# Redesigning a minibinder for SlmA

The target is the nucleoid occlusion factor SlmA from *Clostridium magnum*.

Target sequence: MPNKTFLNLSKERQEEIIEICVEEFSTHDYDSASLNRIIEKLGIAKGSFYRYFDNKTDLYEFLVDYVLDKKINYIKDFYEYDSGKCDMDIPRKIVYRLIEFDFIYFNYSSFILSFMNNKNLNECEIRKGKPAHCIIVDLQNKGLIRKDIDIDLIEFRLFRNLVLLRDFIIRKLNMSTEELSQGETTYRKYEKPISVIVEQYCDMLANGLKTK

Starting binder sequence: MSDFIILILLFLIKYFWFFYFYFMDKSDDDDDDDDEKSKRRKKRAEYYGNAGEDIYDIVVEALQ

A model of the two together, with the target as the first chain:
């Protein structure tokens, strides 16, 4: 968790520090990420940085919590708050919201992807079991989903395709790294072609590939 | 359509509960850390667990 000195900074300064830190951890794995590079980019004394965060682990855990909370709140408002606001069904609305976040907050999206590929995270999943396994088994026991499909295959279908949709869109629309760094500005520029791809993705999942 | 809603909601449940287990595991790994760090990690784990339970209830209701 951050020290009081960090929390007393203006929100603008806190966000500036967070963005520089997130960029380092999104472009390097945890072990290769360098506090010295972060400190240099911030233009502060090394001692000043350690008044904000005790060590690399405390910084990383704060970033994980901050970025995930931001994504959760971005998606969660959609569930409960304004279902009458949109003509789209709930699953389609969720996919649009996820992709909107991924482009508006591109660096945060990249940080989450890097986090999910982290070696320690994979070891945690092995030690604690797979959360999706428990959930799928529970729904099967309630008779709500079928029991004759391998659970790992169900999880693979759920997770991999949706996680990779951002990168598919980037390649399909030939978006540059420089453009992606502009976040919401670039999202608004590409919003229509992104929307076409997302709608086709949702329609394919809902209705399949067979001609009518 | 029910397959699509199931797939997306299970994706979100995995997303939240995966981080619940991450913060619970970090809480268990603390050796001689002070009680405040451990309490904060458990509080974060509870937050993500509660979010996952809320979405799970939505999925169950939607499937009935």
């Amino acid at each position: 968790m951050p020290n009081k000195t960090f929390l007393n900074l203006s929100k603008e300064r806190q966000e500036e520090i967070i963005e520089i830190c997130v960029e380092e951890f999104s472009t390097h794995d945890y072990d290769s990420a360098s506090l010295n590079r972060i400190i240099e980019k911030l233009g502060i004394a090394k001692g000043s940085f350690y008044r904000y965060f005790d060590n690399k682990t405390d910084l990383y855990e704060f970033l994980v919590d901050y970025v995930l909370d931001k994504k959760i709140n971005y998606i969660k408002d959609f569930y409960e708050y304004d279902s009458g606001k949109c003509d789209m069904d709930i699953p389609r609305k969720i996919v649009y919201r996820l992709i909107e976040f991924d482009f508006i907050y591109f660096n945060y999206s990249s940080f989450i992807l890097s986090f999910m590929n982290n070696k320690n995270l994979n070891e945690c999943e092995i030690r604690k079991g797979k959360p999706a396994h428990c959930i799928i088994v529970d729904l099967q026991n309630k008779g709500l989903i079928r029991k004759d499909i391998d659970i790992d295959l169900i999880e693979f279908r759920l997770f991999r395709n949706l996680v990779l949709l951002r990168d598919f869109i980037i390649r399909k629309l030939n978006m540059s790294t420089e453009e992606l760094s502009q976040g919401e500005t670039t999202y608004r520029k590409y919003e229509k072609p992104i929307s076409v791809i997302v709608e086709q993705y949702c329609d394919m999942l809902a209705n399949g590939l067979k001609t009518k | 359509m029910s397959d699509f809603i199931i797939l997306i909601l299970l994706f979100l449940i995995k997303y939240f509960w995966f981080f619940y287990f991450y913060f619970m595991d970090k809480s268990d790994d603390d050796d001689d850390d002070d009680d405040e760090k451990s309490k904060r990690r458990k509080k974060r784990a509870e937050y993500y667990g509660n979010a996952g339970e809320d979405i799970y209830d939505i999925v169950v209701e939607a499937l009935q």

Every structure and effect described here comes from computer prediction rather than measurement.

## Round 1: F11Y/K14A

In the binder's first helix, F11 sits against the target's hydrophobic L98, F159, L162 and V163, while K14 touches target A132 and F159 and forms a salt bridge with E155. Predicted binding is essentially unaffected by F11Y/K14A, so the starting sequence remains the working design. Y11 keeps its neighbors except V163, and A14 gives up E155. The salt bridge appears dispensable, although paired substitutions can mask each other.

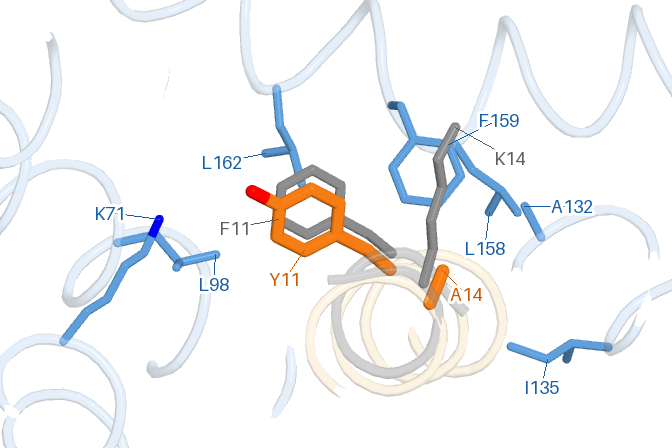
F11Y/K14A near target L98, A132, F159 and L162, with old side chains in gray, new ones in orange and target residues in blue. In every panel, a dashed line is a polar contact in that particular model; the description keeps to bonds found in a majority of the models.

## Round 2: K14H

The binder's K14, partner of target E155, now changes alone. With K14H, the binder is predicted to grip the target about the same, and lysine stays. Histidine touches target A132 and F159 but makes no salt bridge, again suggesting that this charge pair contributes little.

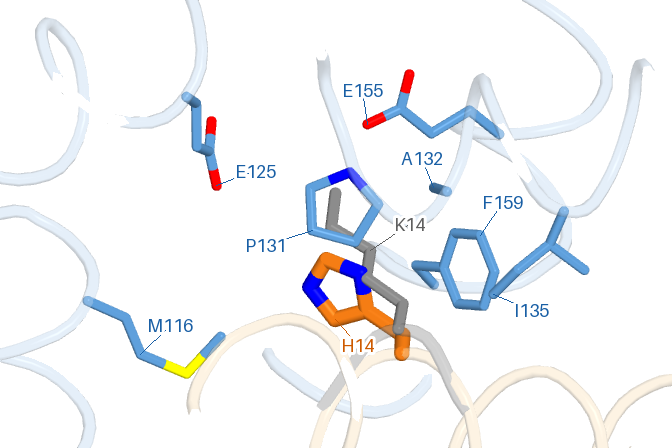
K14H with target A132, E155 and F159.

## Round 3: F23Y

F23, late in the binder's first helix, rests against target V64 and D65. With F23Y applied, predicted binding is greatly enhanced, and this becomes the working design. Y23 hydrogen-bonds to target D65 and lies against D65 and L68. Tyrosine probably suits this mixed surface because it offers a ring to the leucine and a hydroxyl to the aspartate.

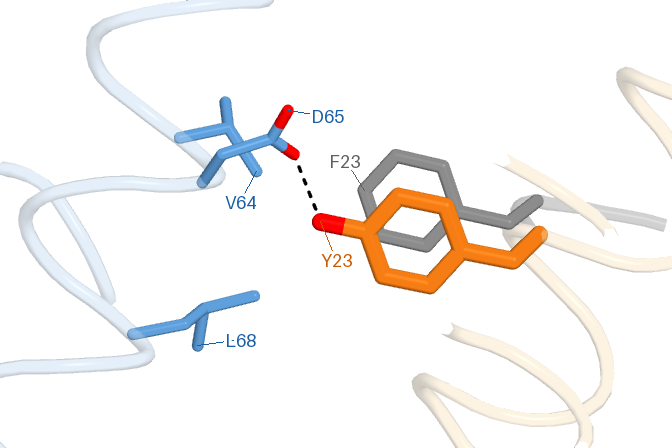
F23Y with target V64, D65 and L68.

## Round 4: W17E

W17, midway along the binder's first helix, covers target P131 and I135. Carrying W17E, the binder is expected to bind less well than the working design, so the substitution is set aside. Glutamate keeps P131 and hydrogen-bonds to the backbone of target A132, but leaves I135. The binder's F16 and F19 also lose touch with target Y79 and M116, respectively. In this setting, the new bond may not repay the lost nonpolar contact.

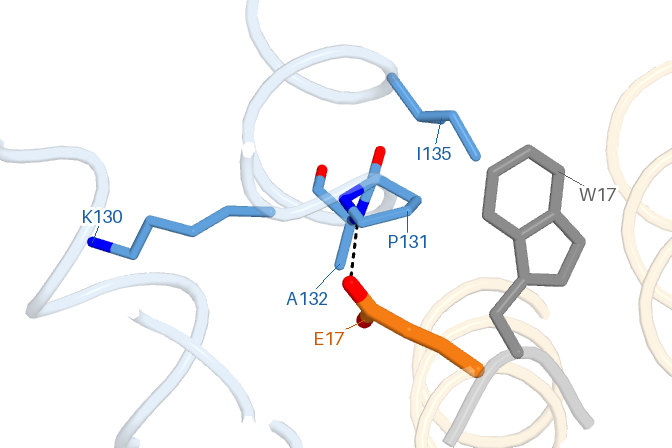
W17E with target P131, A132 and I135.

## Round 5: M1L/I5M/Y23F/R44E

The binder's M1 has no lasting contact, I5 touches target C86 and P91, and Y23 bonds to target D65. R44, in the second helix, forms salt bridges with target D65 and D69. M1L/I5M/Y23F/R44E likely makes a far looser binder and is discarded.

The prediction finds no reliable placement for this binder, so there are no new contacts to read. Y23F undoes the earlier gain, and R44E puts a negative charge beside two aspartates. Both are plausible causes, but neither is isolated here.

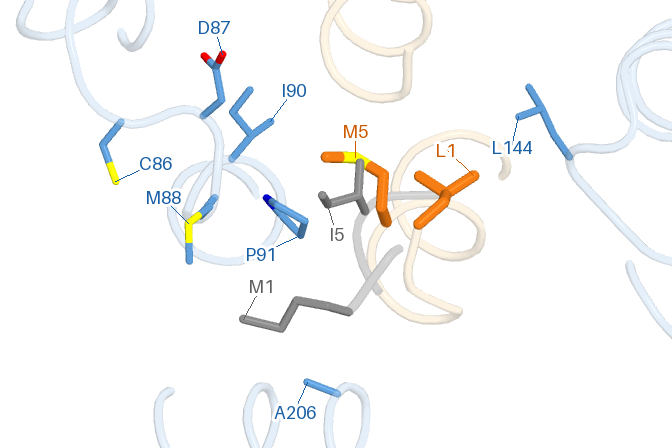
I5M and M1L with target C86, P91, L144 and A206.

## Round 6: Y23Q

The binder's Y23 both hydrogen-bonds to target D65 and lies against D65 and L68. Y23Q diminishes predicted binding, and tyrosine stays. Glutamine preserves the hydrogen bond but loses the packing. Since phenylalanine also does worse than tyrosine, this position seems to benefit from having a ring and a polar tip together.

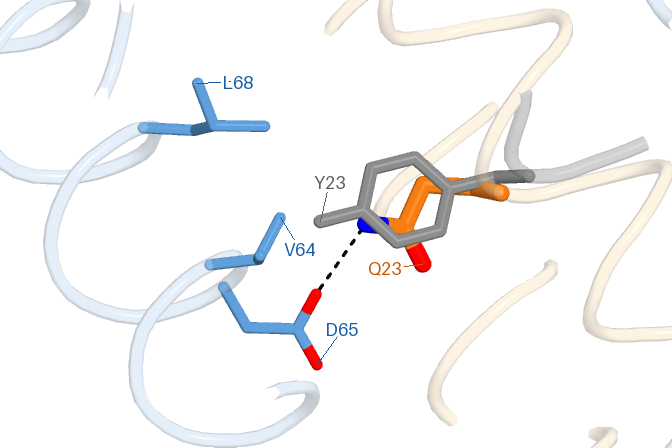
Y23Q with target V64, D65 and L68.

## Round 7: L7F

L7, early in the binder's first helix, leans on target R157 and L158. With L7F, the modelled grip is about the same, and leucine is retained. Phenylalanine meets the same residues, so its extra bulk apparently finds nothing more to hold.

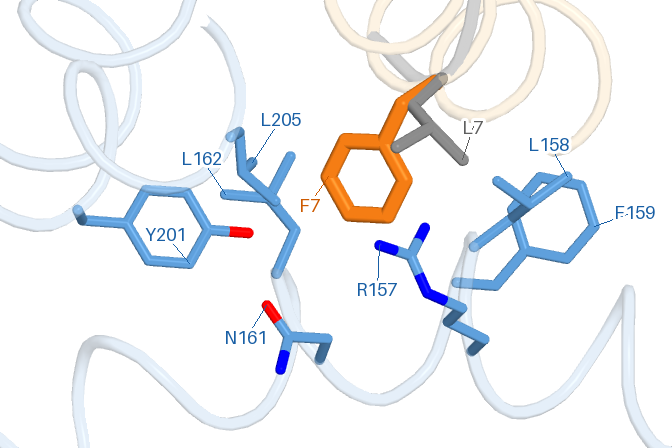
L7F with target R157 and L158.

## Round 8: Y22F/Y48W

The binder's Y22 touches target F115 and L121, and Y48, in the second helix, touches target I72. With Y22F/Y48W applied, predicted binding is sharply reduced, and the pair is dropped. No dependable bound structure emerges. One substitution removes a hydroxyl and the other enlarges a ring, but the old contacts do not explain so large a loss.

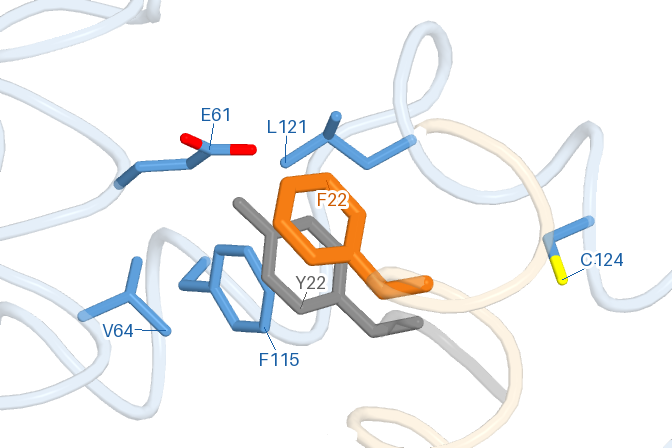
Y22F with target E61, F115 and L121.

## Round 9: F16L/W17E/R40W/R41Y

In the binder's first helix, F16 touches target I72 and Y79, and W17 covers P131 and I135. In the second, R40 touches the target's M1 and R41 forms a salt bridge with E61. Carrying F16L/W17E/R40W/R41Y, the binder is predicted to bind better, and it becomes the working design.

L16 keeps only I72, while E17 meets target K130 and P131 and bonds to the A132 backbone. W40 spreads across target M1, F62 and D65, and Y41 lies against E61 and hydrogen-bonds to it. The binder's Y23 loses its D65 bond and L68 contact, so those are not indispensable here. The new rings may supply useful packing, but no single substitution can be credited. W17E, unfavorable alone, is either offset by its companions or better suited to this setting.

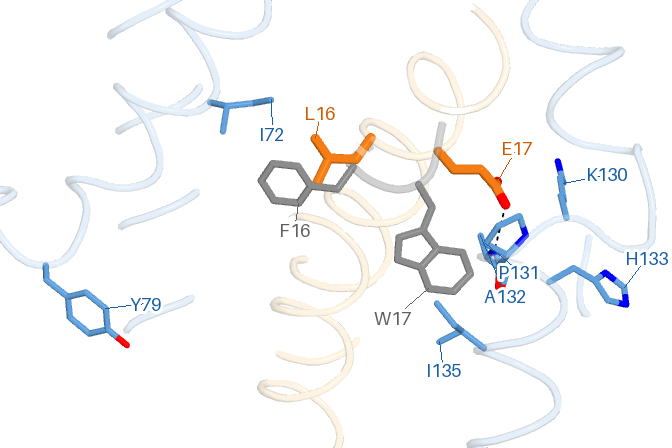
W17E and F16L with target I72, Y79, K130, P131, A132 and I135.

## Round 10: L7M/E36S

The binder's L7 rests on target R157 and L158, and E36, in the second helix, touches the target's M1. L7M/E36S likely makes the binder neither tighter nor looser, and is not kept. Methionine additionally reaches target L205, whereas serine only grazes the target's M1. Position 7 seems to accept several sizable hydrophobic side chains.

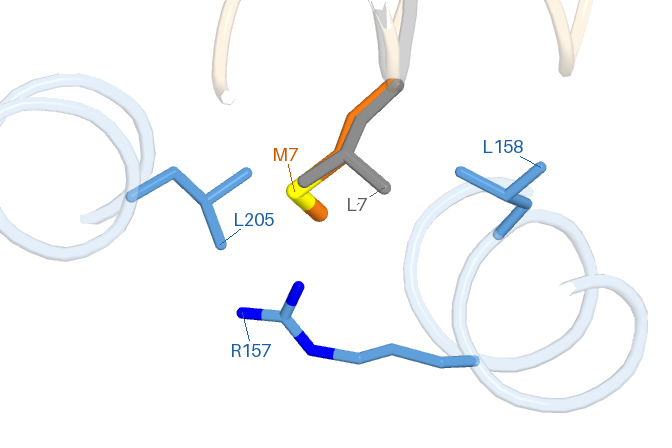
L7M with target R157, L158 and L205.

## Round 11: I5F/V60T

Near the binder's two ends, I5 touches target P91 and V60 just brushes K142. Predicted binding is unaffected by I5F/V60T, so the working design stands. F5 adds target I90, and T60 has only glancing contact with L139 and K142. Elsewhere, the binder's Y41 loses its hydrogen bond to target E61. Small gains and losses may be cancelling.

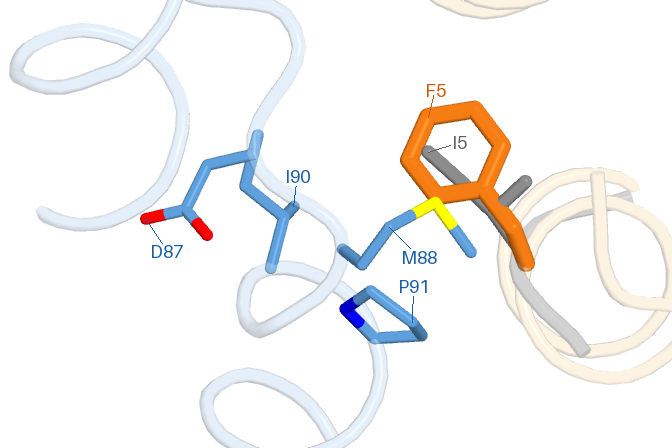
I5F with target I90 and P91.

## Round 12: F21W

F21, in the binder's first helix, lies against target K130 and P131. With F21W, the binder is expected to hold the target about as well, and phenylalanine stays. Tryptophan shifts to R127 and K128 in the neighboring stretch of target loop, apparently exchanging one contact surface for a comparable one.

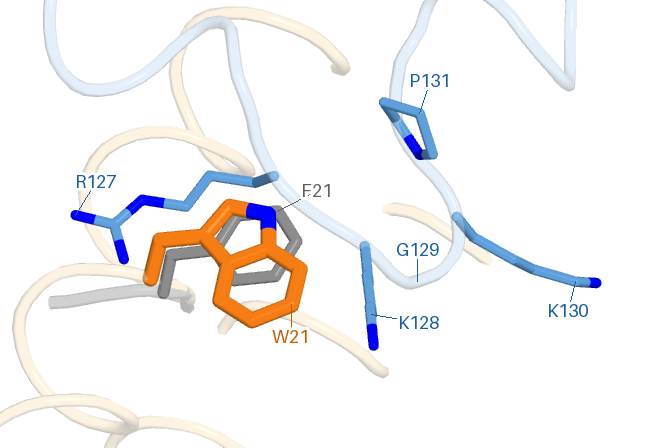
F21W with target R127, K128, K130 and P131.

## Round 13: V60Y

The binder's V60, late in the second helix, scarcely reaches target K142. With V60Y applied, predicted binding is maintained, and the substitution is not adopted. Tyrosine does settle against K142, but contact with a flexible lysine at the edge of the site is probably worth little.

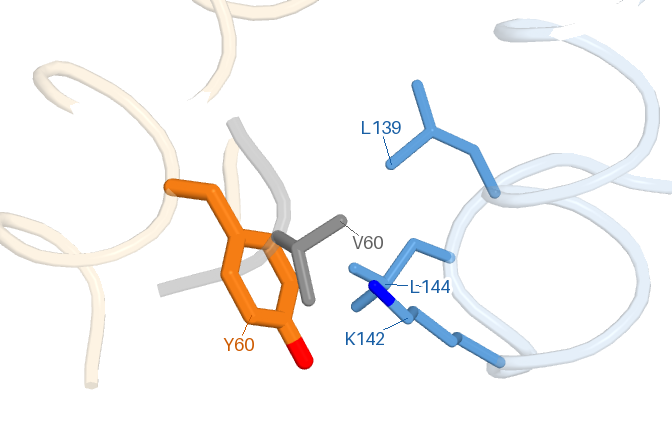
V60Y with target L139, K142 and L144.

## Round 14: F11Y

The binder's F11, nestled among target L98, F159, L162 and V163, now changes alone. Carrying F11Y, the binder is predicted to bind like the working design, which keeps F11. Tyrosine preserves all these contacts, but its hydroxyl gains no hydrogen bond to the target. The shared ring likely does the work.

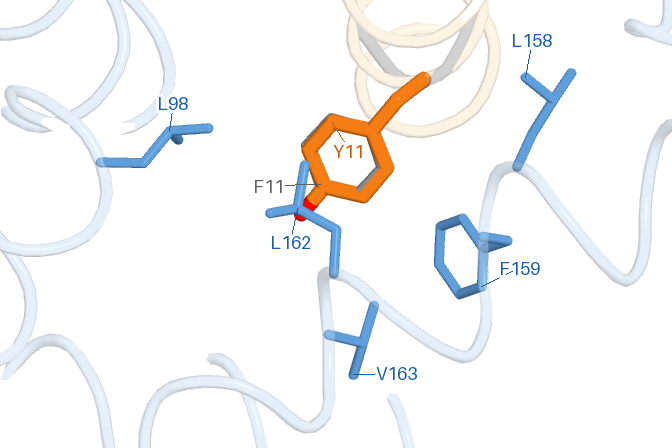
F11Y with target L98, F159, L162 and V163.

## Round 15: Y47K/L63I

In the binder's second helix, Y47 touches and hydrogen-bonds to target D69, and L63 rests on target L144. Y47K/L63I likely makes a tighter binder, and it becomes the working design. K47 forms salt bridges with both target D65 and D69, while I63 makes no persistent contact. A positive charge facing this acidic patch is the more natural explanation, though the two substitutions are never tested apart.

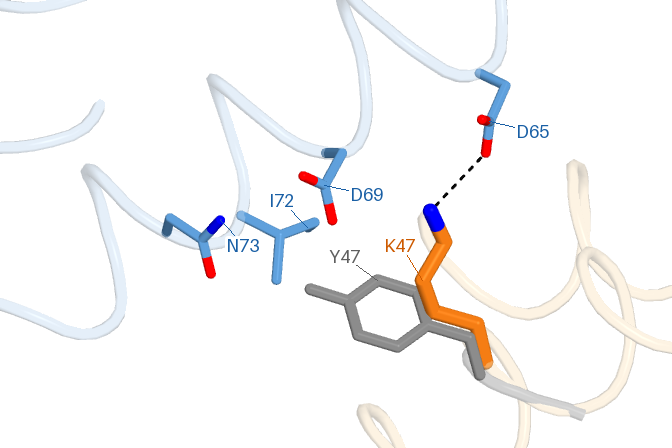
Y47K with target D65 and D69.

## Round 16: F19N

F19, in the binder's first helix, fills a hydrophobic patch formed by target V64, L68, I112, F115 and M116. Predicted binding is greatly diminished by F19N, so phenylalanine stays. Asparagine retains only L68. A small polar amide probably cannot cover this broad, greasy surface, and new contacts elsewhere along the helix do not compensate.

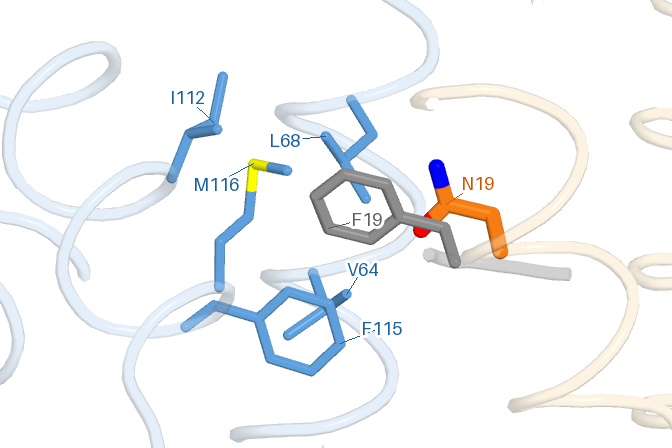
F19N with target V64, L68, I112, F115 and M116.

## Round 17: Y48W

The binder's Y48 now touches target L68 and hydrogen-bonds to D65, including its backbone. With Y48W, the predicted grip is about the same, and tyrosine is kept. Tryptophan still bonds to D65 and spreads over target D65, L68, D69 and I72, without evident benefit. Its tolerance here casts suspicion on Y22F or the combination in round 8, although the binder has since changed at other positions.

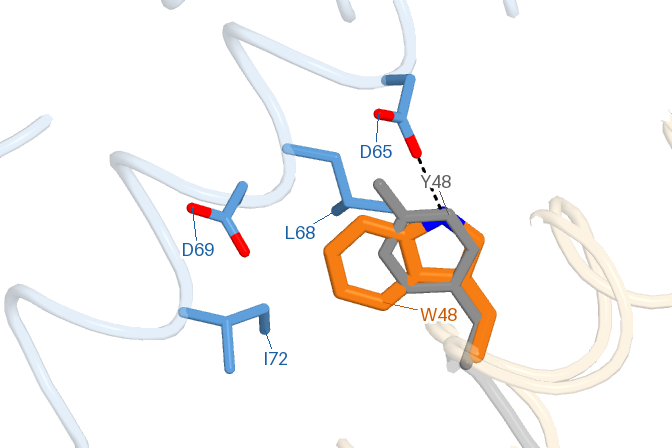
Y48W with target D65, L68, D69 and I72.

## The final design

The best design overall comes from round 15 and carries F16L/W17E/F23Y/R40W/R41Y/Y47K/L63I. Its interface is modelled with confidence, and its predicted binding is far better than that of the starting design.

Final binder sequence: MSDFIILILLFLIKYLEFFYFYYMDKSDDDDDDDDEKSKWYKKRAEKYGNAGEDIYDIVVEAIQ

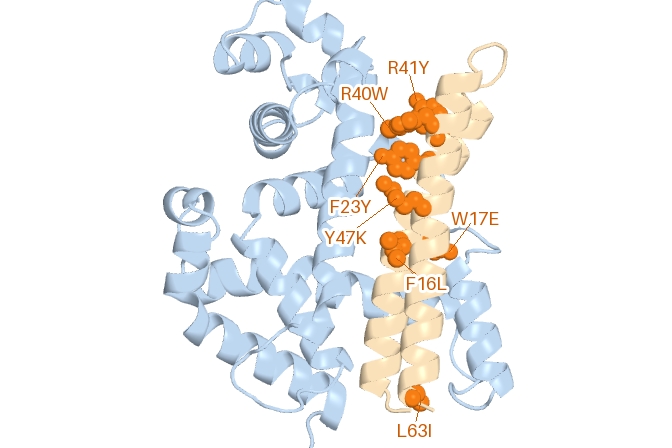
The final complex, with the target in pale blue, the binder in pale orange and side chains that differ from the start as orange spheres.

## What this target wants from a binder

The predictions favor a first helix with a long hydrophobic face. The clearest requirement is at binder position 19, where phenylalanine covers target V64, L68, I112, F115 and M116. Position 11 accepts phenylalanine or tyrosine against target L98, F159, L162 and V163. The binder's F4, I8, Y15 and F18 also make broad contacts, but their importance is untested.

Around the target's acidic E61, D65 and D69, the predictions favor rings with polar tips, along with positive charges. Tyrosine at binder position 23 has the strongest evidence, outperforming phenylalanine and glutamine. Position 48 takes tyrosine or tryptophan. The binder's W40, Y41 and K47 fit this region too, though each arrives with other substitutions, and R44 supplies a further salt bridge.

The predictions argue against a small polar residue at position 19 and against W17E on its own. Negative charge at position 44 and loss of the Y22 hydroxyl are suspect, but appear only in combinations. Larger side chains at positions 5, 7, 21 and 60 bring no predicted gain, and the salt bridge from binder K14 to target E155 seems optional.